Design review of a nanobody against CysO

The target was the sulfur carrier protein CysO from Chloroflexota: MAKVRLAPVLRSFAGGSKIVNAQGDTLGALLTNLYQSYPSLKEQIQPEQELSRFVNVYVDDQDVRYLQGLETPVSESATVTLLPAMAGGR

The starting nanobody, numbered sequentially along its chain, was: QVQLQESGGGLVQAGGSLRLSCAASGRTSGIYWMGWYRQAPGKEREFVATIWGTVVAYYADSVKGRFTISRDNAKNTVYLQMNSLKPEDTAVYYCAAATRDIILSLVGSPESYNYWGQGTQVTVSS

Structure prediction before any mutation:
């Protein structure tokens, strides 16, 4: 299972956990698996089909927006990191 | 219950600065977010800035780069440093707090906040 690291602001949506496990060959599949265990994270990360503009997602320290987005490959040794987006505006 | 008390408002000339404070009292251990809204006469209350912890902050586009929100969790106090003030910034500024987690896309929605201060007037003269 890949590790999913959560920024402090997101941890209450995962029962307070800093690191959780999820399975999937792509980021999209991994996130779908994650939501089965932590449904409230879906509202934060992916309330619709696309990733929320308010959350940044990294696979092994690379921002998936510069990779393949939800199609980004995720190995079993990978670390997925979820951070709040610090962009301004409403 | 949580009570919020704003201070630091006043009259300032355009281009000037003010620092607002909001002290929270009561059952403050459950506060997740603290923020600032403002309301000018005849207008709807509008989002200004909000902060989770001491580092996760969001701003309205109209104040971005001029205003800075900060928070001292030990004092249960949130601050709004307002620089380069404009007459359009004239309003009553309200402190708001949420004792529940907020969906990040909704941090600017007033419905996300369940406690409100009574407001402090900021007047920016031209």
């Amino acid at each position: 299972m890949a590790k999913v690291r959560l920024a402090p602001v997101l941890r209450s949506f995962a029962g307070g956990s800093k690191i959780v496990n999820a399975q999937g060959d792509t980021l999209g599949a991994l996130l779908t698996n994650l939501y089965q265990s932590y449904p409230s994270l879906k509202e934060q990360i992916q309330p619709e089909q696309e990733l929320s503009r308010f959350v940044n997602v990294y696979v092994d320290d690379q921002d998936v927006r510069y990779l393949q987005g939800l199609e980004t490959p995720v190995s079993e040794s990978a670390t997925v990191t979820l951070l709040p987006a610090m962009a301004g505006g409403r | 219950q949580v009570q919020l008390q704003e201070s630091g408002g006043g009259l300032v000339q355009a281009g000037g600065s003010l620092r607002l404070s909001c002290a929270a009292s009561g059952r403050t251990s459950g506060i997740y977010w603290m923020g600032w809204y403002r309301q000018a006469p005849g207008k709807e209350r509008e989002f200004v800035a909000t902060i989770w912890g001491t580092v996760v902050a969001y701003y309205a586009d109209s104040v971005k780069g001029r205003f800075t929100i900060s928070r001292d969790n030990a004092k249960n106090t949130v601050y709004l440093q307002m620089n380069s003030l404009k007459p359009e910034d004239t309003a009553v500024y309200y402190c708001a707090a949420a004792t529940r987690d907020i969906i990040l896309s909704l941090v600017g929605s007033p419905e996300s906040y369940n406690y409100w201060g009574q407001g402090t007037q900021v007047t920016v003269s031209s």

All structures and binding outcomes here are predictions from computed models, not measurements.

Round 1 changed the starting binder with Y59K in CDR2 and I103L in CDR3, and the predicted binding call was a gain. Y59 had grazed the target's G88 and G89, while K59 grazed R90. L103 lay against the same helical target residues as the isoleucine had: F13, E43 and Q44. The contacts did not explain the gain, and neither change could be credited alone. Both entered the template, the best design so far, on which the next variant was built.

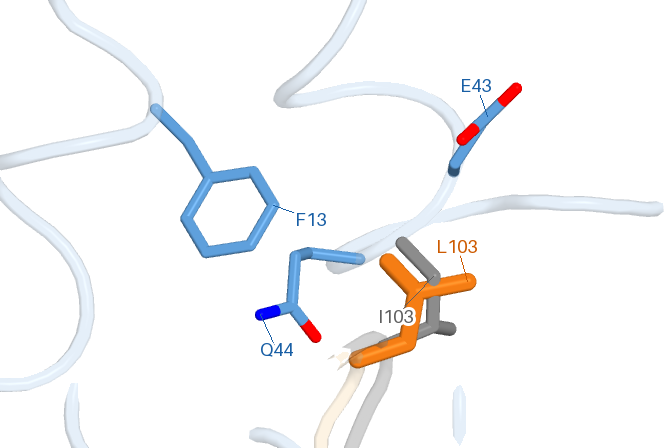
I103L is shown with target F13, E43 and Q44, the old side chain in gray, the new in orange and the target's residues in blue. These views use one predicted model apiece and draw its polar contacts as dashes; the discussion ignores those that don't recur across predictions.

Round 2 built the A57V variant, in CDR2, and it was predicted to be a much weaker binder than the template. A57 had only brushed target M86, yet with valine the binder could not be placed reliably. So light a contact did little to explain the loss, though space there may have been limited.

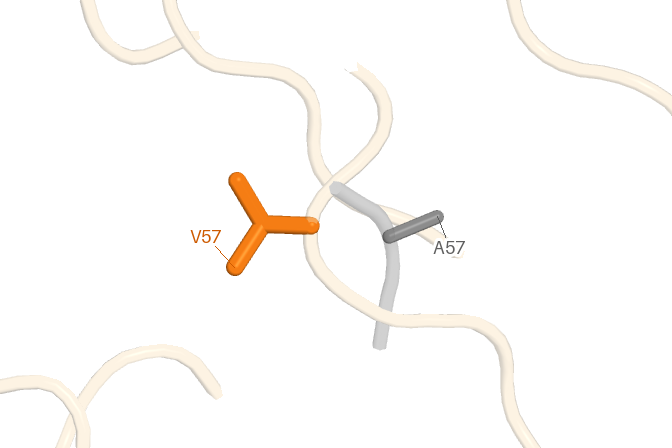
A57V is shown with no target residue near enough to draw.

In round 3, the binder bearing L103P was expected to stick far worse than the template. Leucine had rested against target F13, E43 and Q44, and the variant gave no dependable complex. Proline probably lacked the reach to cover that patch, and it may also have bent CDR3.

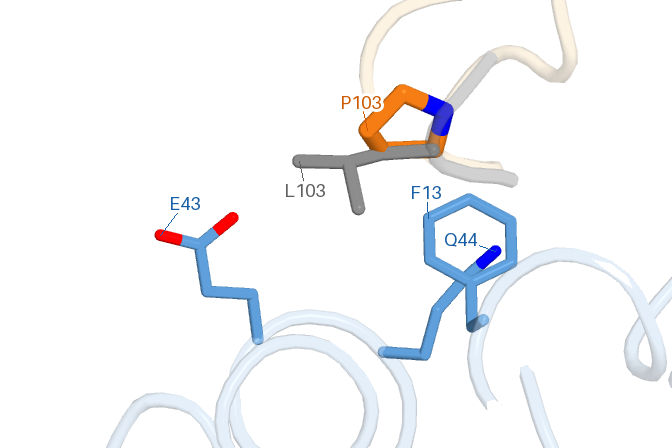
L103P is overlaid on the template's pose beside target F13, E43 and Q44.

When V56I was introduced into CDR2 in round 4, the modeled complex was much weaker. Valine had sat against target P84, whereas isoleucine met target V9. The binder's K64 gained a contact with target G88, but its L104 lost one with target F54. One extra carbon may have been enough to shift how the binder sat.

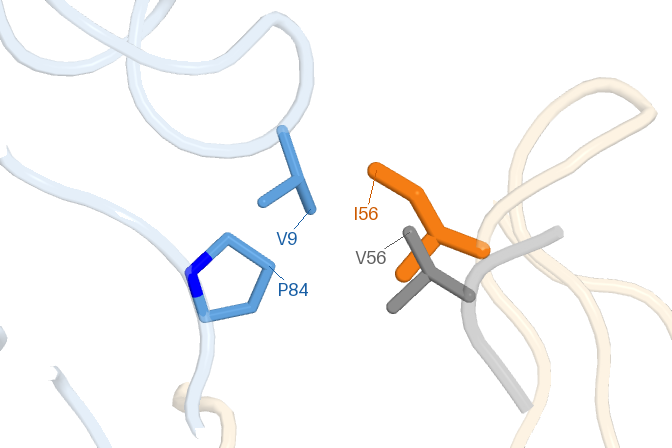
V56I is shown with target V9 and P84.

Introduced in round 5, W52M greatly impaired predicted binding. This CDR2 tryptophan had covered P8 and V9 on a target helix, and no convincing arrangement emerged with methionine. A flexible chain, although hydrophobic, was probably a poor substitute for the broad, flat ring.

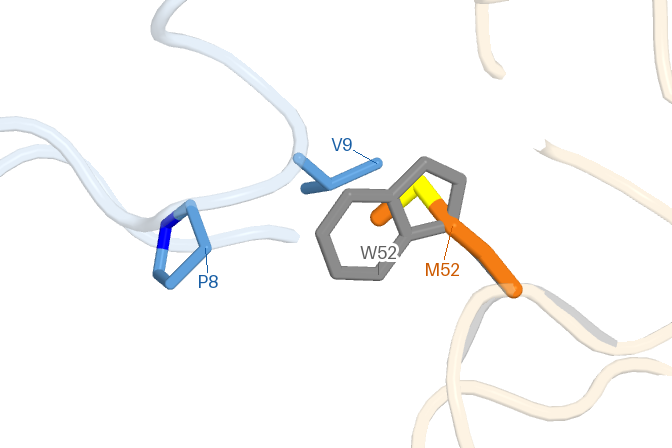
W52M is overlaid on the template's pose beside target P8 and V9.

Round 6 paired W33S in CDR1 with D101I in CDR3, and the computed call was a large loss. W33 had leaned on target V9, while D101 had hydrogen-bonded to target S12 and lain against F13. The variant's placement was uncertain. Serine gave up a large nonpolar surface and isoleucine added branching near the backbone, but their effects could not be separated.

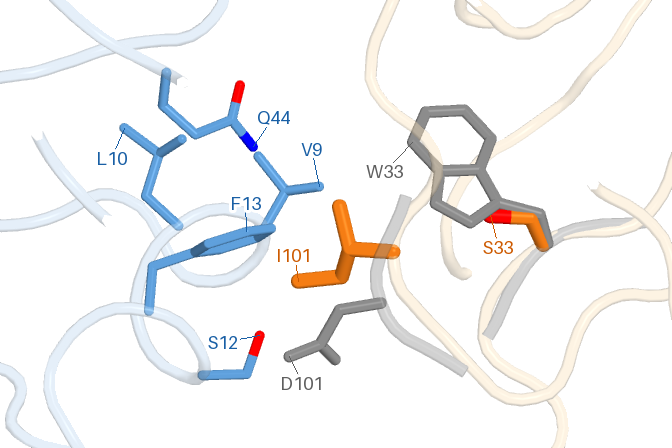
W33S and D101I are overlaid on the template's pose with target V9, L10, S12, F13 and Q44.

The D101V variant of round 7 was predicted to be by far the weaker binder. No trustworthy model showed what replaced the aspartate's contacts with target S12 and F13. Valine's side chain could not form the hydrogen bond, but that need not have been the cause, since its branched shape may have suited this part of the loop poorly.

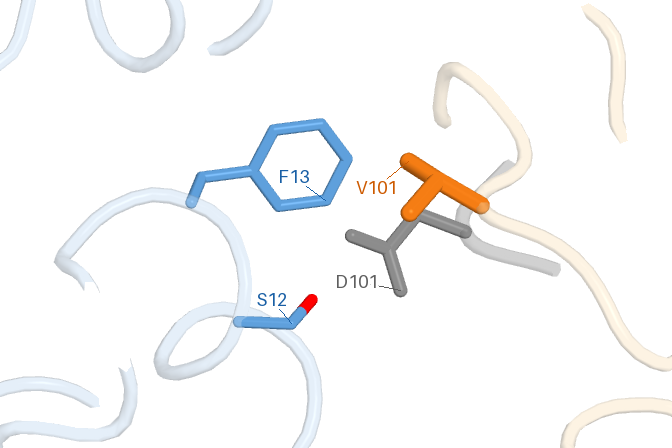
D101V is superimposed on the template's pose near target S12 and F13.

In round 8, the binder carrying I102R in CDR3 was expected to hold the target far less well than the template. Isoleucine had only skimmed target F13 and Q44, and the variant found no clear binding position. A long, charged side chain may have been hard to accommodate near F13, though the contacts left the cause open.

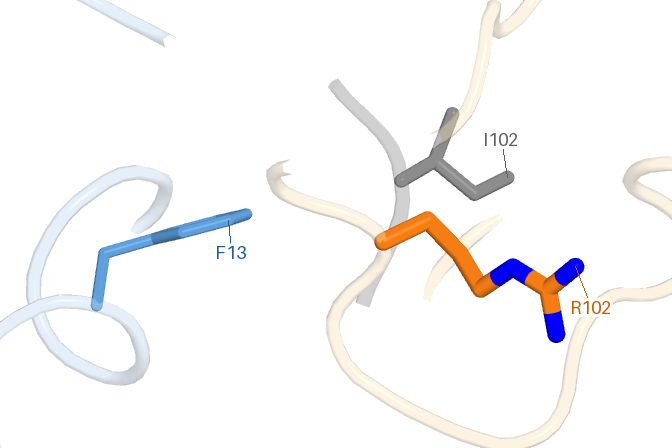
I102R is superimposed on the template's pose near target F13.

When round 9 put S105V into CDR3, the predicted complex was much weaker. Serine had lain against F54 in a target loop, and the valine variant could not be modeled with confidence. A nonpolar group might seem a natural partner for phenylalanine, but valine's branching may have crowded the binder's backbone.

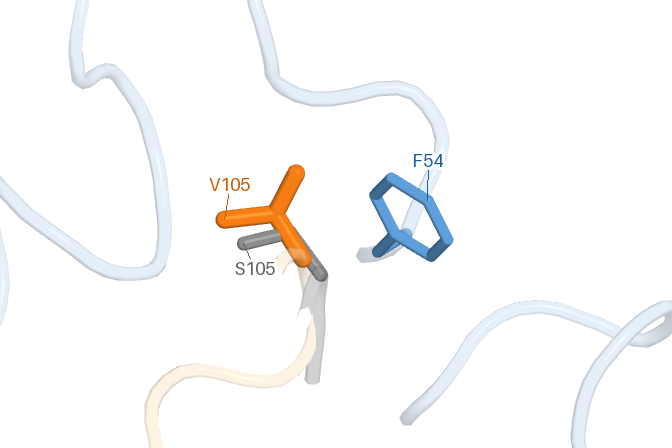
S105V is shown beside target F54.

In round 10, S105I severely impaired computed binding. Again no reliable arrangement replaced the serine's contact with target F54. Isoleucine and valine both branch at the first side-chain carbon, which suggested that this shape was unwelcome here.

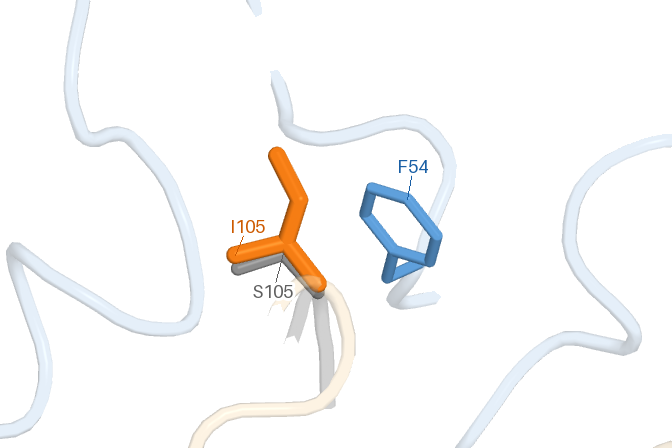
S105I is overlaid on the template's pose beside target F54.

The predicted call for W52Q in round 11 was a large loss. Glutamine put a polar amide where the ring had covered the target's nonpolar P8 and V9, and the binder's position was left unresolved. Together with the methionine result, this pointed to a need for tryptophan's size and flatness.

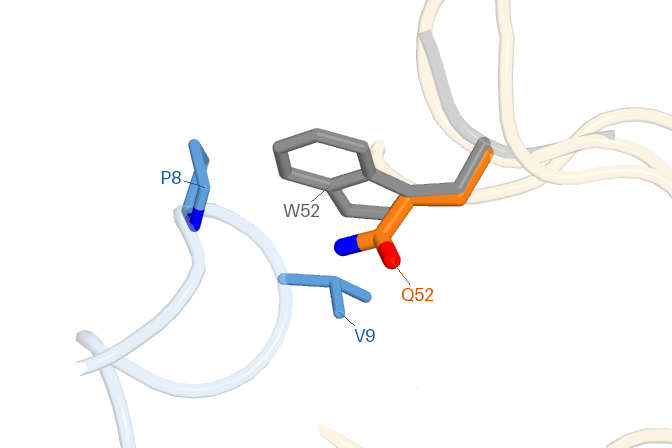
W52Q is superimposed on the template's pose near target P8 and V9.

Round 12 built A57Y from the template, and it was modeled as a far weaker binder. Alanine's faint contact with target M86 gave way to a complex too uncertain to interpret. As with valine, the larger side chain may not have had room.

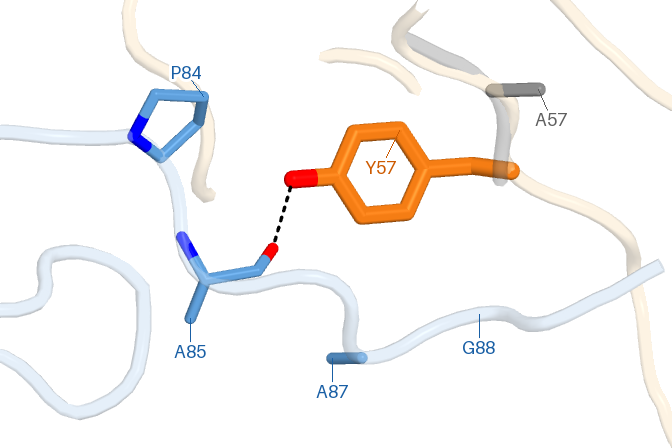
A57Y is shown with target P84, A85, A87 and G88.

In round 13, the binder bearing S105R was expected to stick better than the template. Arginine kept the contact with target F54 and added a salt bridge to target E43. Its chain, unbranched near the backbone, could plausibly lie along the ring while carrying a positive charge out to the glutamate, which serine, valine and isoleucine could not do. S105R joined the template.

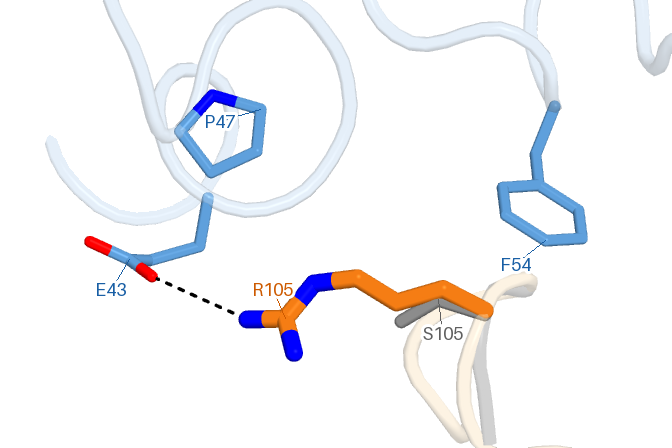
S105R is shown with target E43, P47 and F54.

When A57V was introduced into this new template in round 14, the computed complex was weaker. Alanine had grazed target A87, while valine brushed P84, A85, M86 and A87 without settling firmly against any. The added bulk apparently brought it close to this stretch of the target without a useful fit.

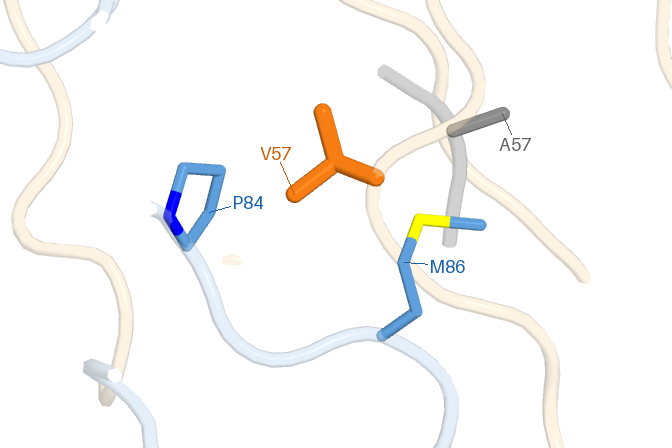
A57V is shown with target P84 and M86.

In round 15, V56A impaired predicted binding. Neither valine in this template nor alanine in the variant held a consistent target contact, but the binder's L104 lost its contact with target F54, as it had with V56I. Valine may therefore have mattered indirectly, by helping to seat the binder.

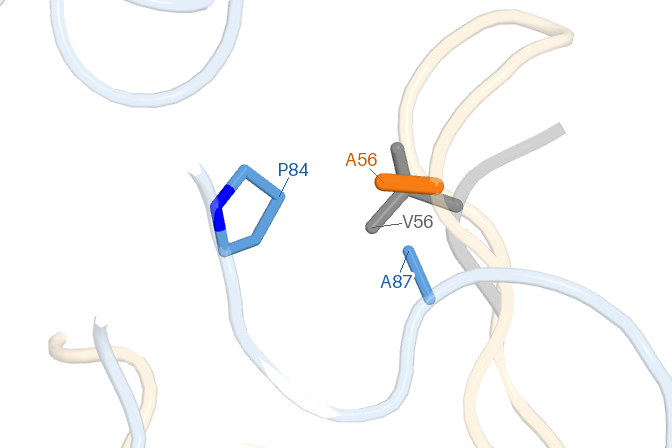
V56A is shown with target P84 and A87.

The predicted call for D101P in round 16 was a gain. Proline gave up the aspartate's hydrogen bond to target S12 and instead nestled against both S12 and F13. That bond was thus dispensable in this template. Since valine had fared badly in the earlier one, the benefit probably came from the ring's compact shape or its restraint of CDR3 more than from hydrophobicity alone. D101P was carried forward.

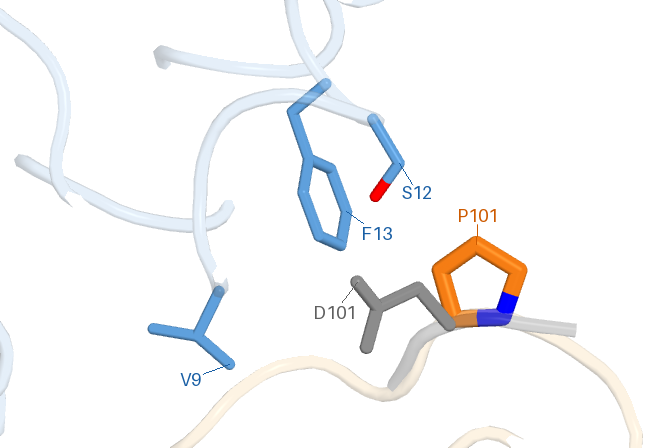
D101P is shown with target V9, S12 and F13.

Round 17 built A57V on the updated template, and it was predicted to be much the weaker binder. Alanine had lightly touched target M86 and R90, and valine did the same to A85 and M86. The binder's I102 gained a backbone hydrogen bond to target Q44, but its V56 came away from target P84. Valine at 57 may have displaced its neighbor.

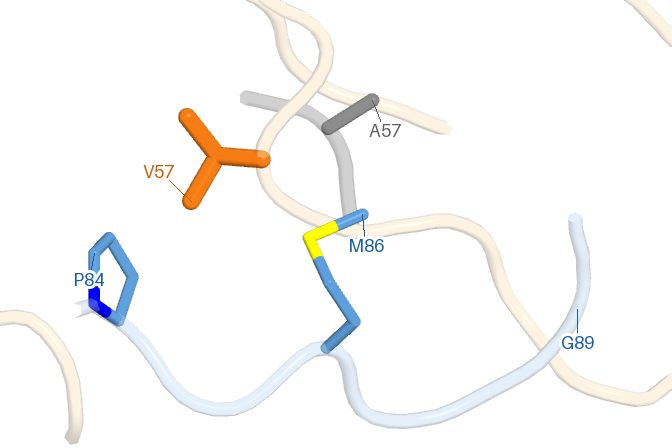
A57V is shown with target P84, M86 and G89.

In round 18, the binder bearing A57Q and L104G was expected to stick far worse than the template. A57 had only skimmed target M86 and R90, whereas L104 had pressed against target F54 and P84 and made a backbone hydrogen bond to Q44. The variant had no credible placement. Glycine removed a hydrophobic side chain and may have loosened CDR3, but other enlargements of A57 had been harmful by themselves, so neither change could take the blame alone.

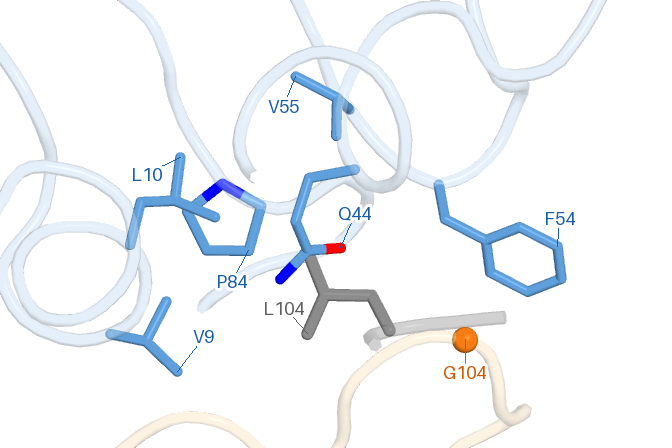
L104G is overlaid on the template's pose among target V9, L10, Q44, F54, V55 and P84.

The best design overall came from round 16 and carried Y59K, I103L, S105R and D101P. It was predicted to bind far better than the start, and its interface was modeled with confidence.

Its sequence was: QVQLQESGGGLVQAGGSLRLSCAASGRTSGIYWMGWYRQAPGKEREFVATIWGTVVAYKADSVKGRFTISRDNAKNTVYLQMNSLKPEDTAVYYCAAATRPILLRLVGSPESYNYWGQGTQVTVSS

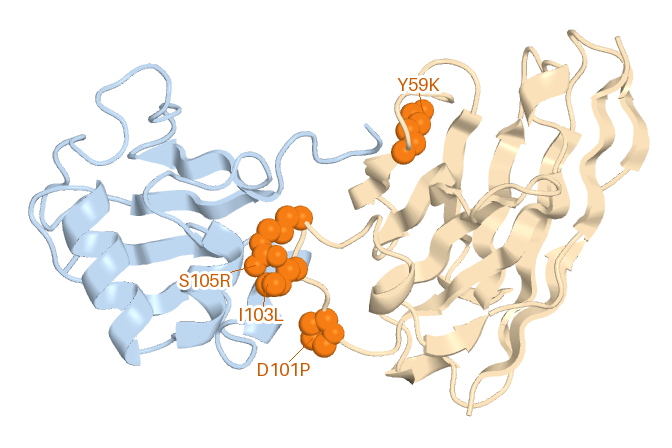
The whole final complex is shown with the target in pale blue, the binder in pale orange and the side chains that differ from the start as orange spheres.

The predictions favored a binder that covered the target's nonpolar P8, V9, F13, F54 and P84 and added polar contacts alongside. In CDR1 and CDR2, that meant W33 against target V9, the broad ring of W52 over P8 and V9, and V56 against P84, where both a larger and a smaller side chain did worse. The binder's Y58 hydrogen-bonded to the backbone of target A85, but it was never varied, and positions 33 and 59 were never changed alone. Position 57 did best as a small alanine in every template in which it was varied.

In CDR3, the predictions favored proline at 101 against target S12 and F13, leucine at 103 across F13, E43 and Q44, and arginine at 105 beside F54 and paired with E43. The binder's L104 spanned target F54 and P84 and bonded to Q44 through its backbone, so it looked worth keeping, although its role was not isolated. The changes to avoid were extra bulk at 57, loss of the ring at 52, valine at 101, arginine at 102, proline at 103, and valine or isoleucine at 105.